Mutating a minibinder against an Achromobacter peptidase domain protein

The target is a peptidase S24/S26A/S26B/S26C domain-containing protein from unclassified Achromobacter.

Target sequence: MPHSPALLLTAEPIEVRAKLTALSDGSITYRSEDTVSGYLDMCTQHMSVYAIQVDGDGLAPLARNGWYLIVTPDVGPKPGDYALVVRENGDEQVLEYLFSRGGTREFMLLGDRGRVTVKADEDALLTTIAAVVSPSMYKPAAEPKQK

Starting binder sequence: MTKFSFDPALSYEANREAIRRQAEAAVESAVKSEGSVSAFLREVLERLEEQAKDSKLSRQDRRDIYLLQPEFARRFFRLRRERREAA

In silico complex, binder last:
Amino acid sequence: MPHSPALLLTAEPIEVRAKLTALSDGSITYRSEDTVSGYLDMCTQHMSVYAIQVDGDGLAPLARNGWYLIVTPDVGPKPGDYALVVRENGDEQVLEYLFSRGGTREFMLLGDRGRVTVKADEDALLTTIAAVVSPSMYKPAAEPKQK
Amino acid sequence: MTKFSFDPALSYEANREAIRRQAEAAVESAVKSEGSVSAFLREVLERLEEQAKDSKLSRQDRRDIYLLQPEFARRFFRLRRERREAA
Repeated sequence: MPHSPALLLTAEPIEVRAKLTALSDGSITYRSEDTVSGYLDMCTQHMSVYAIQVDGDGLAPLARNGWYLIVTPDVGPKPGDYALVVRENGDEQVLEYLFSRGGTREFMLLGDRGRVTVKADEDALLTTIAAVVSPSMYKPAAEPKQK
Repeated sequence: MTKFSFDPALSYEANREAIRRQAEAAVESAVKSEGSVSAFLREVLERLEEQAKDSKLSRQDRRDIYLLQPEFARRFFRLRRERREAA
């Protein structure tokens, strides 16, 4: 049997691909970056992982200004996970996923500040947050990569 | 409506621009016809998800698709909301 050396011999560092601005009212704005300027000094075999730099303190106590969110966009959240949620009404928030019933998804605002219900017919997009790490893990790329 | 699909031969920025154009074209097409704008969004998101699960894509391309999904959704939701408010 041939080996799969790429998965067994090397692991890719987690690239920082986006920035999230978090306002004090819990709302966020999120943007991807065109170049990879740095990475977290961490490795994973997960195929789709990337990091998001947090700007502002609106995600406290989950994440502080300058910290990083590590996301697994191909894995749906489980009860207790936090997720980035893009709503049909244009709202973007970090919410705690609570449960689903009948296609309706229930979330909690950070700090237990109230419920958010996403009805079954709303086309919201969720991105699961797998970890929160401090900026001490960040390494700038030697040469920023154009992507 | 022409379906967007991720093109691994293009840069991330070029794919992002293609998504932007697709969102604008979808809104324009919906203004000219009674076609369902929500059905178009679902179809695009499903296609991107199917591409992301293709075992032949590199990790980089897969990550790029997952970065592009929310950008498409945000632009599409914004344009649809603006159309409803103008009506």

All structures and binding outcomes here are computational predictions, and none comes from an experiment.

Trial 1 makes R74E+R80E+R81K in helix 3 of the starting binder. R74 lies against target Y30 and V86 and forms a salt bridge with E92, R80 pairs with target E88, and R81 hydrogen-bonds to the target's N89 backbone. Is this variant predicted to outperform the start?

Prediction: No, it underperforms by a wide margin, with no reliable bound pose. The new glutamates probably repel the acidic target residues that the arginines attracted. The start remains the current lead.

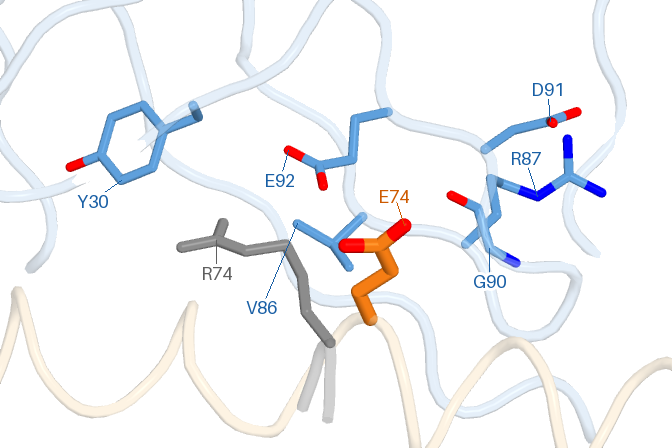
R74E on the earlier pose near target Y30, V86 and E92, with the old side chain gray, the new one orange and target residues blue. Throughout, dashed lines are the polar contacts of just the one model drawn; the description keeps to bonds found in a majority of the models.

Trial 2 makes D64R+R74Y+F77H in helix 3. Binder D64 pairs with target R17 and K147, R74 pairs with target E92, and F77 rests on target V86, R87, E88 and D123. Would predicted binding be unaffected?

Prediction: No, it drops sharply, and no dependable pose emerges. Broken charge pairs and a more polar ring at position 77 could each contribute.

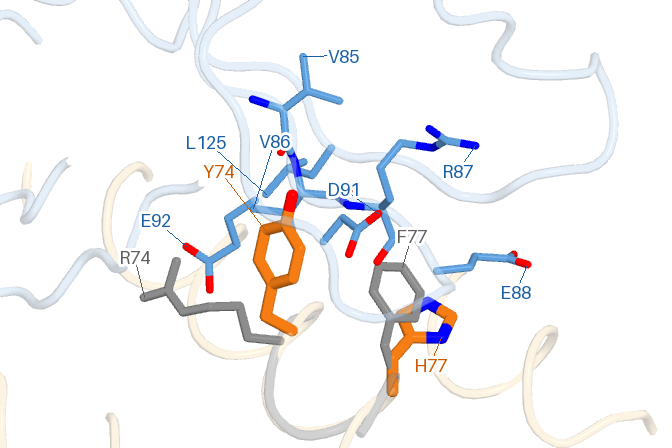
R74Y+F77H on the earlier pose, near target V86, E88 and E92.

Trial 3 makes P70H in the middle of helix 3, where the proline touches target L125. Is binding lost in the model?

Prediction: No, it is gained, and this becomes the current lead. H70 reaches target Y30, L84 and V86 as well as L125, while binder R78 and R81 gain salt bridges to target E92 and D91. The larger ring probably covers this hydrophobic patch better, and removing proline may also steady the helix.

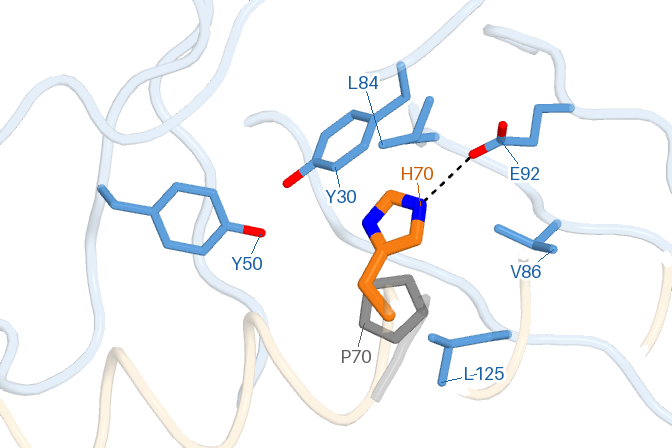
P70H among target Y30, L84, V86 and L125.

Trial 4 makes R16K+E71L+R74D. Binder R16, in helix 1, bonds to the target's S32 backbone and D34. E71 grazes target S32, and R74 engages target Y30 and E92. Which bin is expected: stronger binder, weaker binder or no change?

Prediction: Much weaker binder, with no trustworthy pose. Aspartate facing target E92 is a plausible cause, though the mutations are not separated here.

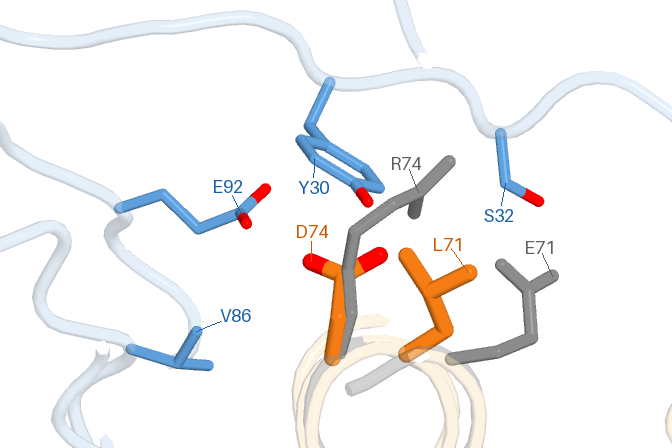
E71L+R74D on the earlier pose, near target Y30, S32 and E92.

Trial 5 makes R16L+R59H+A73G. Binder R16 bonds to target S32 and D34. In helix 3, R59 pairs with target E12 and touches M47, and A73 sits on target L125. Is the variant predicted to outperform the current lead?

Prediction: No, it falls far short and cannot be placed reliably. Losing salt bridges and putting flexible glycine in a helix may both hurt.

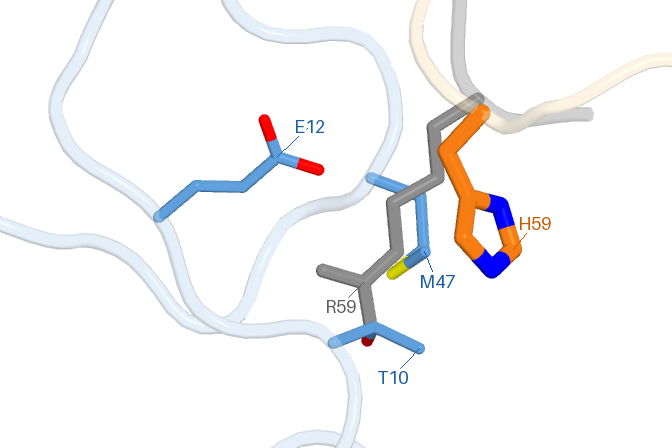
R59H near target T10, E12 and M47.

Trial 6 makes R42H+H70Y+R78V. Binder R42, in helix 2, pairs with target D123, H70 covers the patch around target L84, and R78 engages target G90 and E92. Would modelled binding stay as it is?

Prediction: No, it drops. H42 hydrogen-bonds to target D123 and Y70 to target E92, while V78 only brushes target G90. The new hydrogen bonds probably fail to repay the lost salt bridges.

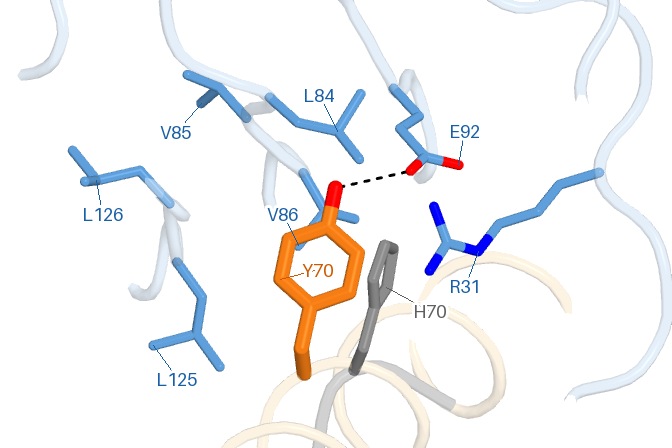
H70Y near target R31, L84, V86, E92 and L125.

Trial 7 makes L41F+R59E. Binder L41, in helix 2, leans on target D123, and R59 contacts target E12 and M47. Is predicted binding lost?

Prediction: Yes, it declines steeply. F41 still meets target D123, but E59 sits against target H46, and helix 1 loses contacts with target S32 and D34. Reversing the charge near target E12 may shift the binder, though the bulk of F41 could also matter.

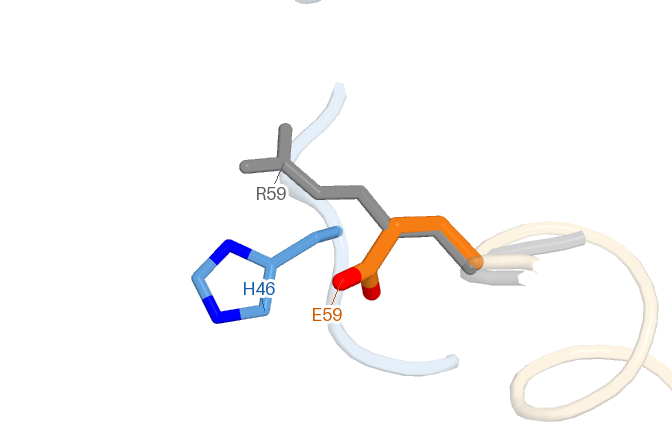
R59E beside target H46, with the old binder laid onto the new pose.

Trial 8 makes Y12F+R81H. Binder Y12, in helix 1, hydrogen-bonds to target S32 and touches D34, while R81 meets target G90 and D91. Does the model sort this as stronger, weaker or unchanged?

Prediction: Stronger binder, and both mutations join the current lead. F12 contacts target K147 and H81 contacts target N89. Binder R78 switches from target E92 to D91, and binder R84 pairs with target E88. With contacts both gained and lost, the reason is unclear.

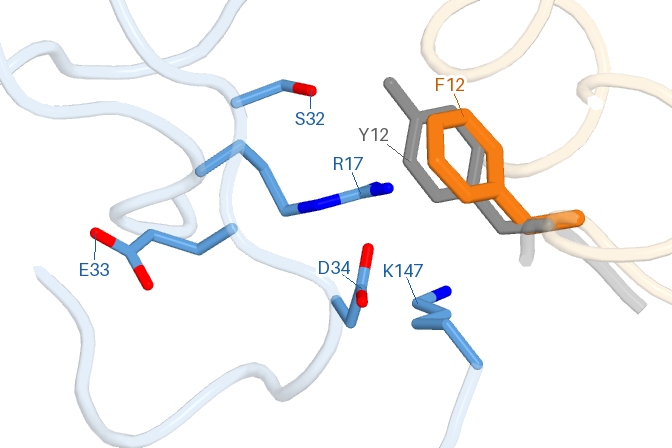
Y12F near target S32, D34 and K147.

Trial 9 makes S38N+Q60K. Binder S38, in helix 2, has no lasting target contact, and Q60, in helix 3, touches target K147. Is the variant expected to beat the current lead?

Prediction: No, it is on par, and neither mutation is kept. N38 finds no steady partner, and K60 lies near target R17, a like-charge encounter that seems tolerated.

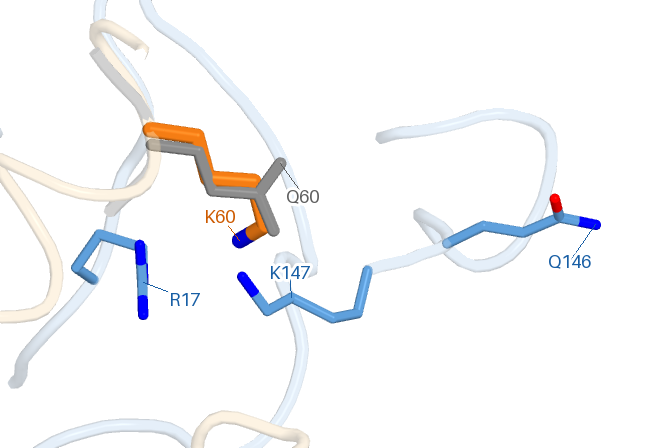
Q60K near target R17, Q146 and K147.

Trial 10 makes L45K+L67I. Binder L45, in helix 2, has no regular target partner, while L67, in helix 3, lies against target R17 and Y50. Would this leave predicted binding unaffected?

Prediction: No, it drops. K45 hydrogen-bonds to the target's A124 backbone and I67 keeps leucine's partners, but binder R84 loses target E88. Lysine may disturb packing between the binder's helices, and beta-branched isoleucine generally suits a helix less well than leucine.

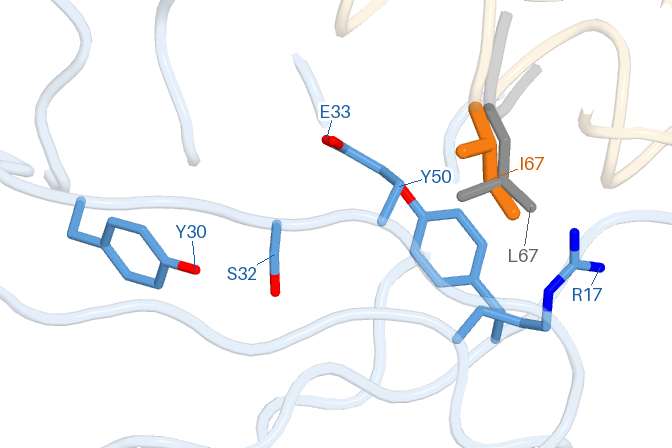
L67I near target R17, Y30 and Y50.

Trial 11 makes R59T+E71T+A73M in helix 3. R59 touches target E12 and M47, E71 hydrogen-bonds to target S32, and A73 meets target L125. Is computed binding lost?

Prediction: Yes, it declines greatly. T59 retains only target M47, T71 skims target E33, and M73 stays on target L125. The threonines may be too short to reach the former polar partners.

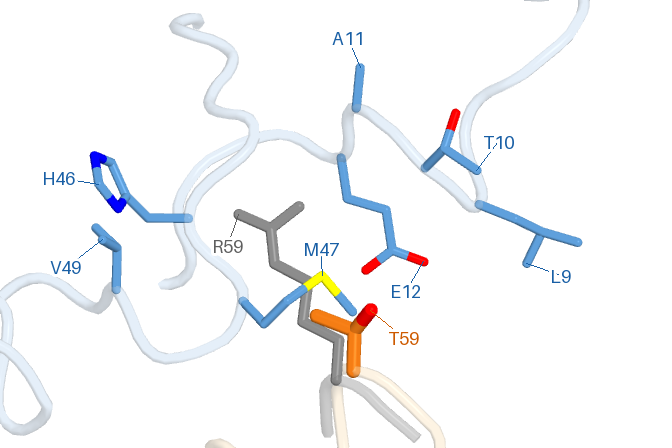
R59T near target E12, H46 and M47.

Trial 12 makes H81R, restoring the starting residue where histidine touches target N89. Is the expected bin stronger, weaker or no change?

Prediction: No change, so the current lead keeps H81. R81 bonds to the target's N89 backbone, touches G90 and pairs with D91, but binder R84 loses target E88, perhaps an even trade. This suggests that Y12F supplies the gain in trial 8.

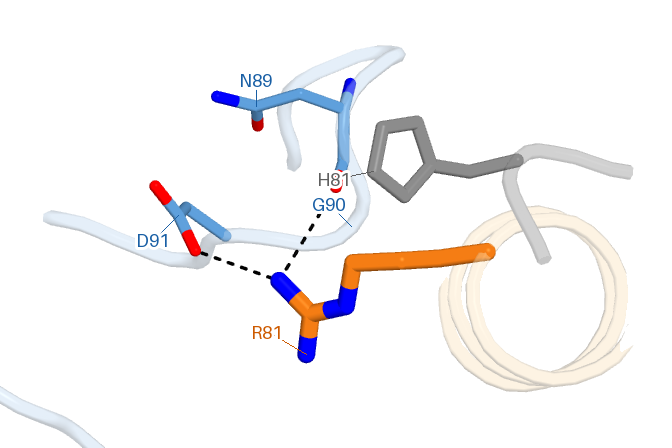
H81R beside target N89, G90 and D91.

Trial 13 makes R16K+V37G+H81R. Binder R16 bonds to target S32 and D34, V37 sits in a loop without a steady target contact, and H81 touches target N89. Is the variant predicted to outperform the current lead?

Prediction: Yes, it does, and all three mutations are carried forward. K16 holds target D34 and both the side chain and backbone of S32, R81 regains target D91, and binder S38 and L41 meet target D123. Glycine may let helix 2 settle closer. Since H81R alone is neutral, R16K, V37G or the combination likely accounts for the gain.

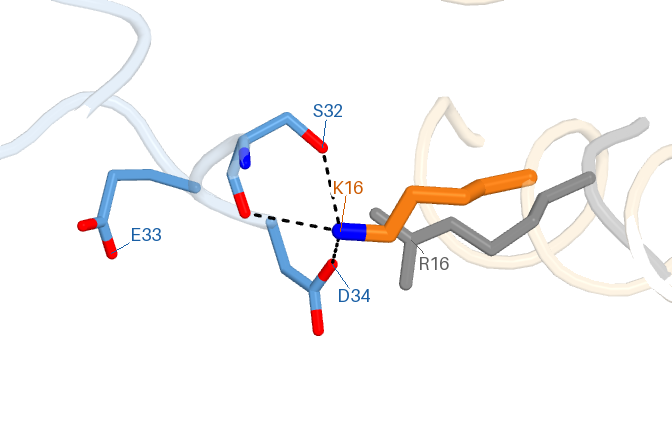
R16K beside target S32, E33 and D34.

Trial 14 makes E13K+K16H+D64Q. Binder E13, in helix 1, lies against the like-charged target D34, K16 bonds to target S32 and D34, and D64 pairs with target R17. Would modelled binding be unaffected?

Prediction: No, it drops a long way. None of the new side chains keeps a steady target contact. Losing the salt bridges to target D34 and R17 probably outweighs any relief from repulsion.

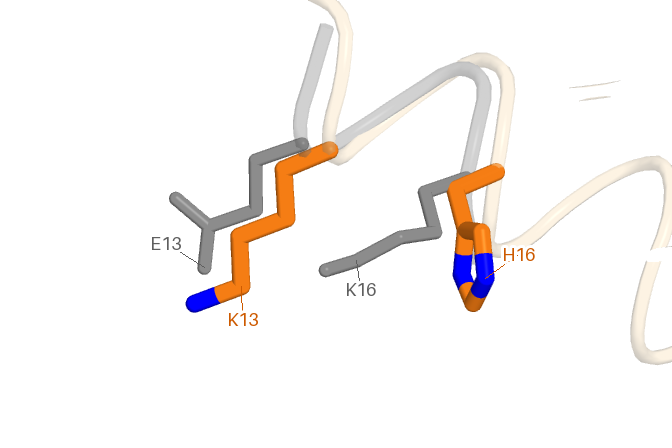
E13K+K16H, with the old binder laid onto the new pose and no target residues drawn.

Trial 15 makes L67I+Q69I in helix 3. L67 rests on target R17 and Y50, and Q69 on target L125. Is binding predicted to be lost?

Prediction: Yes, it declines. Both isoleucines keep those partners, but binder H70 loses its hydrogen bond to target E92. Beta branching may strain the helix, which would fit trial 10, although neither trial isolates L67I.

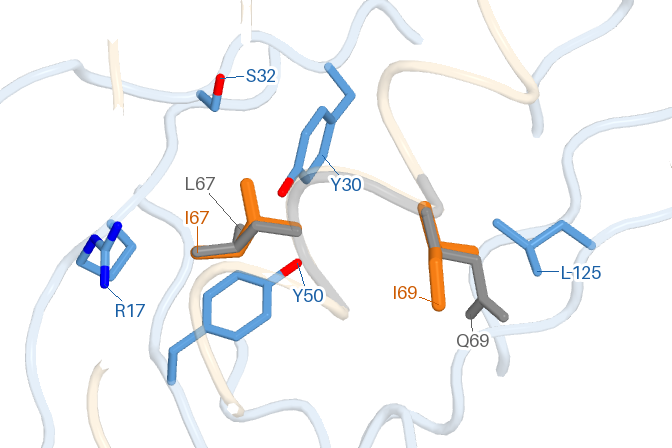
L67I+Q69I near target R17, Y50 and L125.

Trial 16 makes F12R+R81A. Binder F12 lightly touches target R17, S32, E33 and D34, and R81 engages target N89, G90 and D91. Which bin does the model choose: stronger, weaker or no change?

Prediction: Much weaker binder. R12 brings positive charge close to target R17, and A81 hardly reaches target N89. Repulsion and the lost salt bridge may add together.

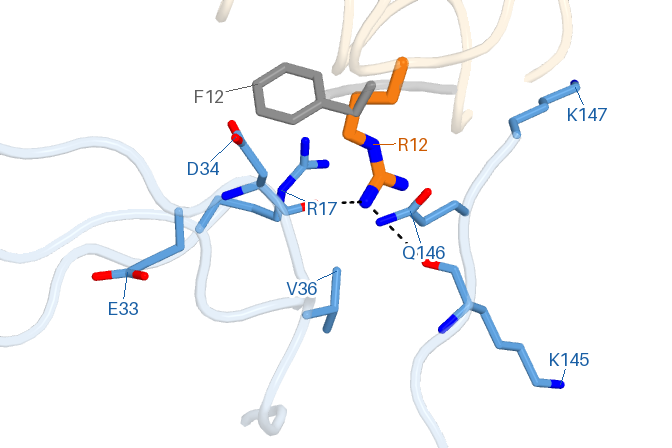
F12R near target R17, E33, D34 and K147.

Trial 17 makes E13A, at the binder glutamate that lies against target D34. Is the variant expected to outperform the current lead?

Prediction: No, it is on par and is not kept. A13 still touches target D34 without the like charge, so that repulsion appears to cost little.

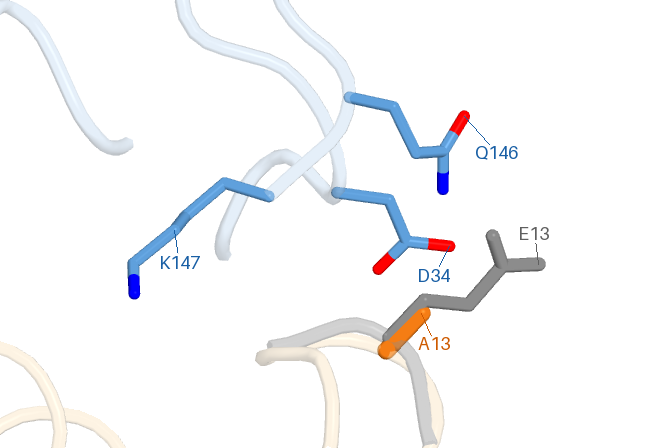
E13A near target D34, Q146 and K147.

Trial 18 makes A73F+R74M. Binder A73 touches target L125, while R74 bonds to the target's Y30 backbone and pairs with E92. Would predicted binding remain the same?

Prediction: No, it drops. F73 spreads over target V86, D123, A124 and L125, but binder F77 loses target V86, and M74 merely rests against target E92. The added hydrophobic contact probably cannot replace arginine's polar bonds.

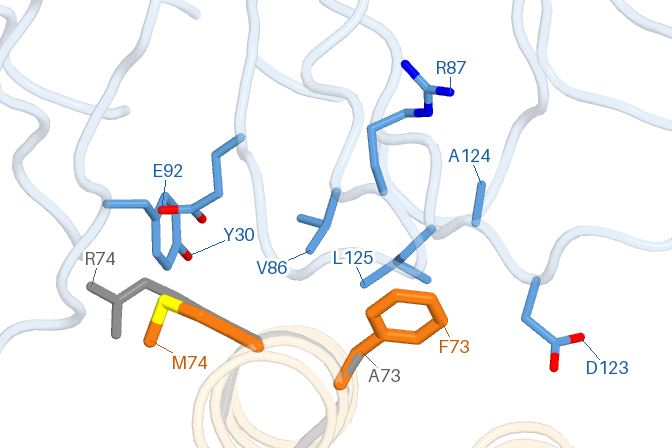
A73F+R74M near target Y30, V86, E92 and L125.

Trial 19 makes R63Y+F77I in helix 3. R63 pairs with target E12 and E15 and touches S48 and Y50, and F77 covers target V86, R87, E88 and D123. Is binding lost in the model?

Prediction: Yes, it declines heavily. Y63 touches target E15 and S48 without salt bridges, and I77 keeps only target E88. Lost charge pairing and a smaller hydrophobic surface are both likely causes.

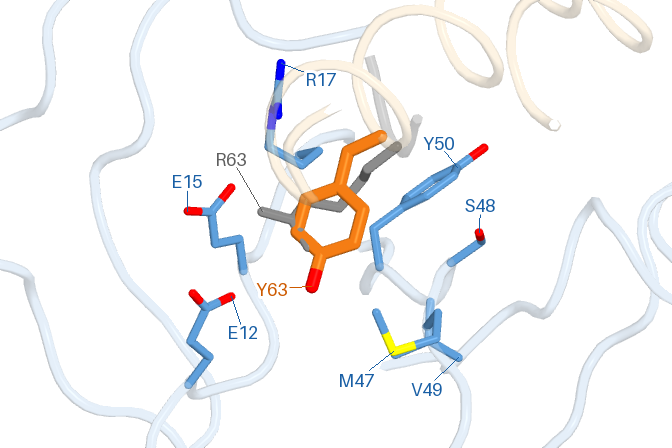
R63Y near target E12, E15, S48 and Y50.

The best design overall comes from trial 13. It differs from the start by Y12F+R16K+V37G+P70H, has a confidently modelled interface and is predicted to bind far better.

Final binder sequence: MTKFSFDPALSFEANKEAIRRQAEAAVESAVKSEGSGSAFLREVLERLEEQAKDSKLSRQDRRDIYLLQHEFARRFFRLRRERREAA

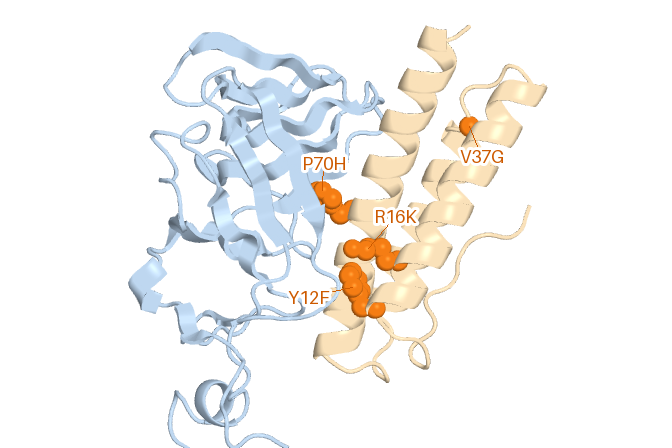
The final complex, with the target pale blue, the binder pale orange and side chains that differ from the start as orange spheres.

The predictions favor a binder whose helix 3 carries the interface, with arginines facing the target's acidic residues: R63 toward target E12 and E15, and R74 and R78 toward target E92. They also favor keeping R59 near target M47, while position 81 accepts arginine or histidine. Binder D64 complements target R17, and the other helices add K16 against target D34 and R42 against target D123.

Between these charges, the predictions favor rings and hydrophobic side chains: histidine at 70 over target Y30 and L84, leucine at 67 on target Y50, and phenylalanine at 77 on target V86. At the edge they favor phenylalanine at 12, and glycine at 37 together with lysine at 16. Only P70H shows a predicted gain as a lone mutation.

The changes to avoid, all inferred from combined mutations, are acidic residues at binder positions 59 and 74, positive charge at 12 or 64 near target R17, beta-branched replacements in helix 3, and trading salt bridges for bulk.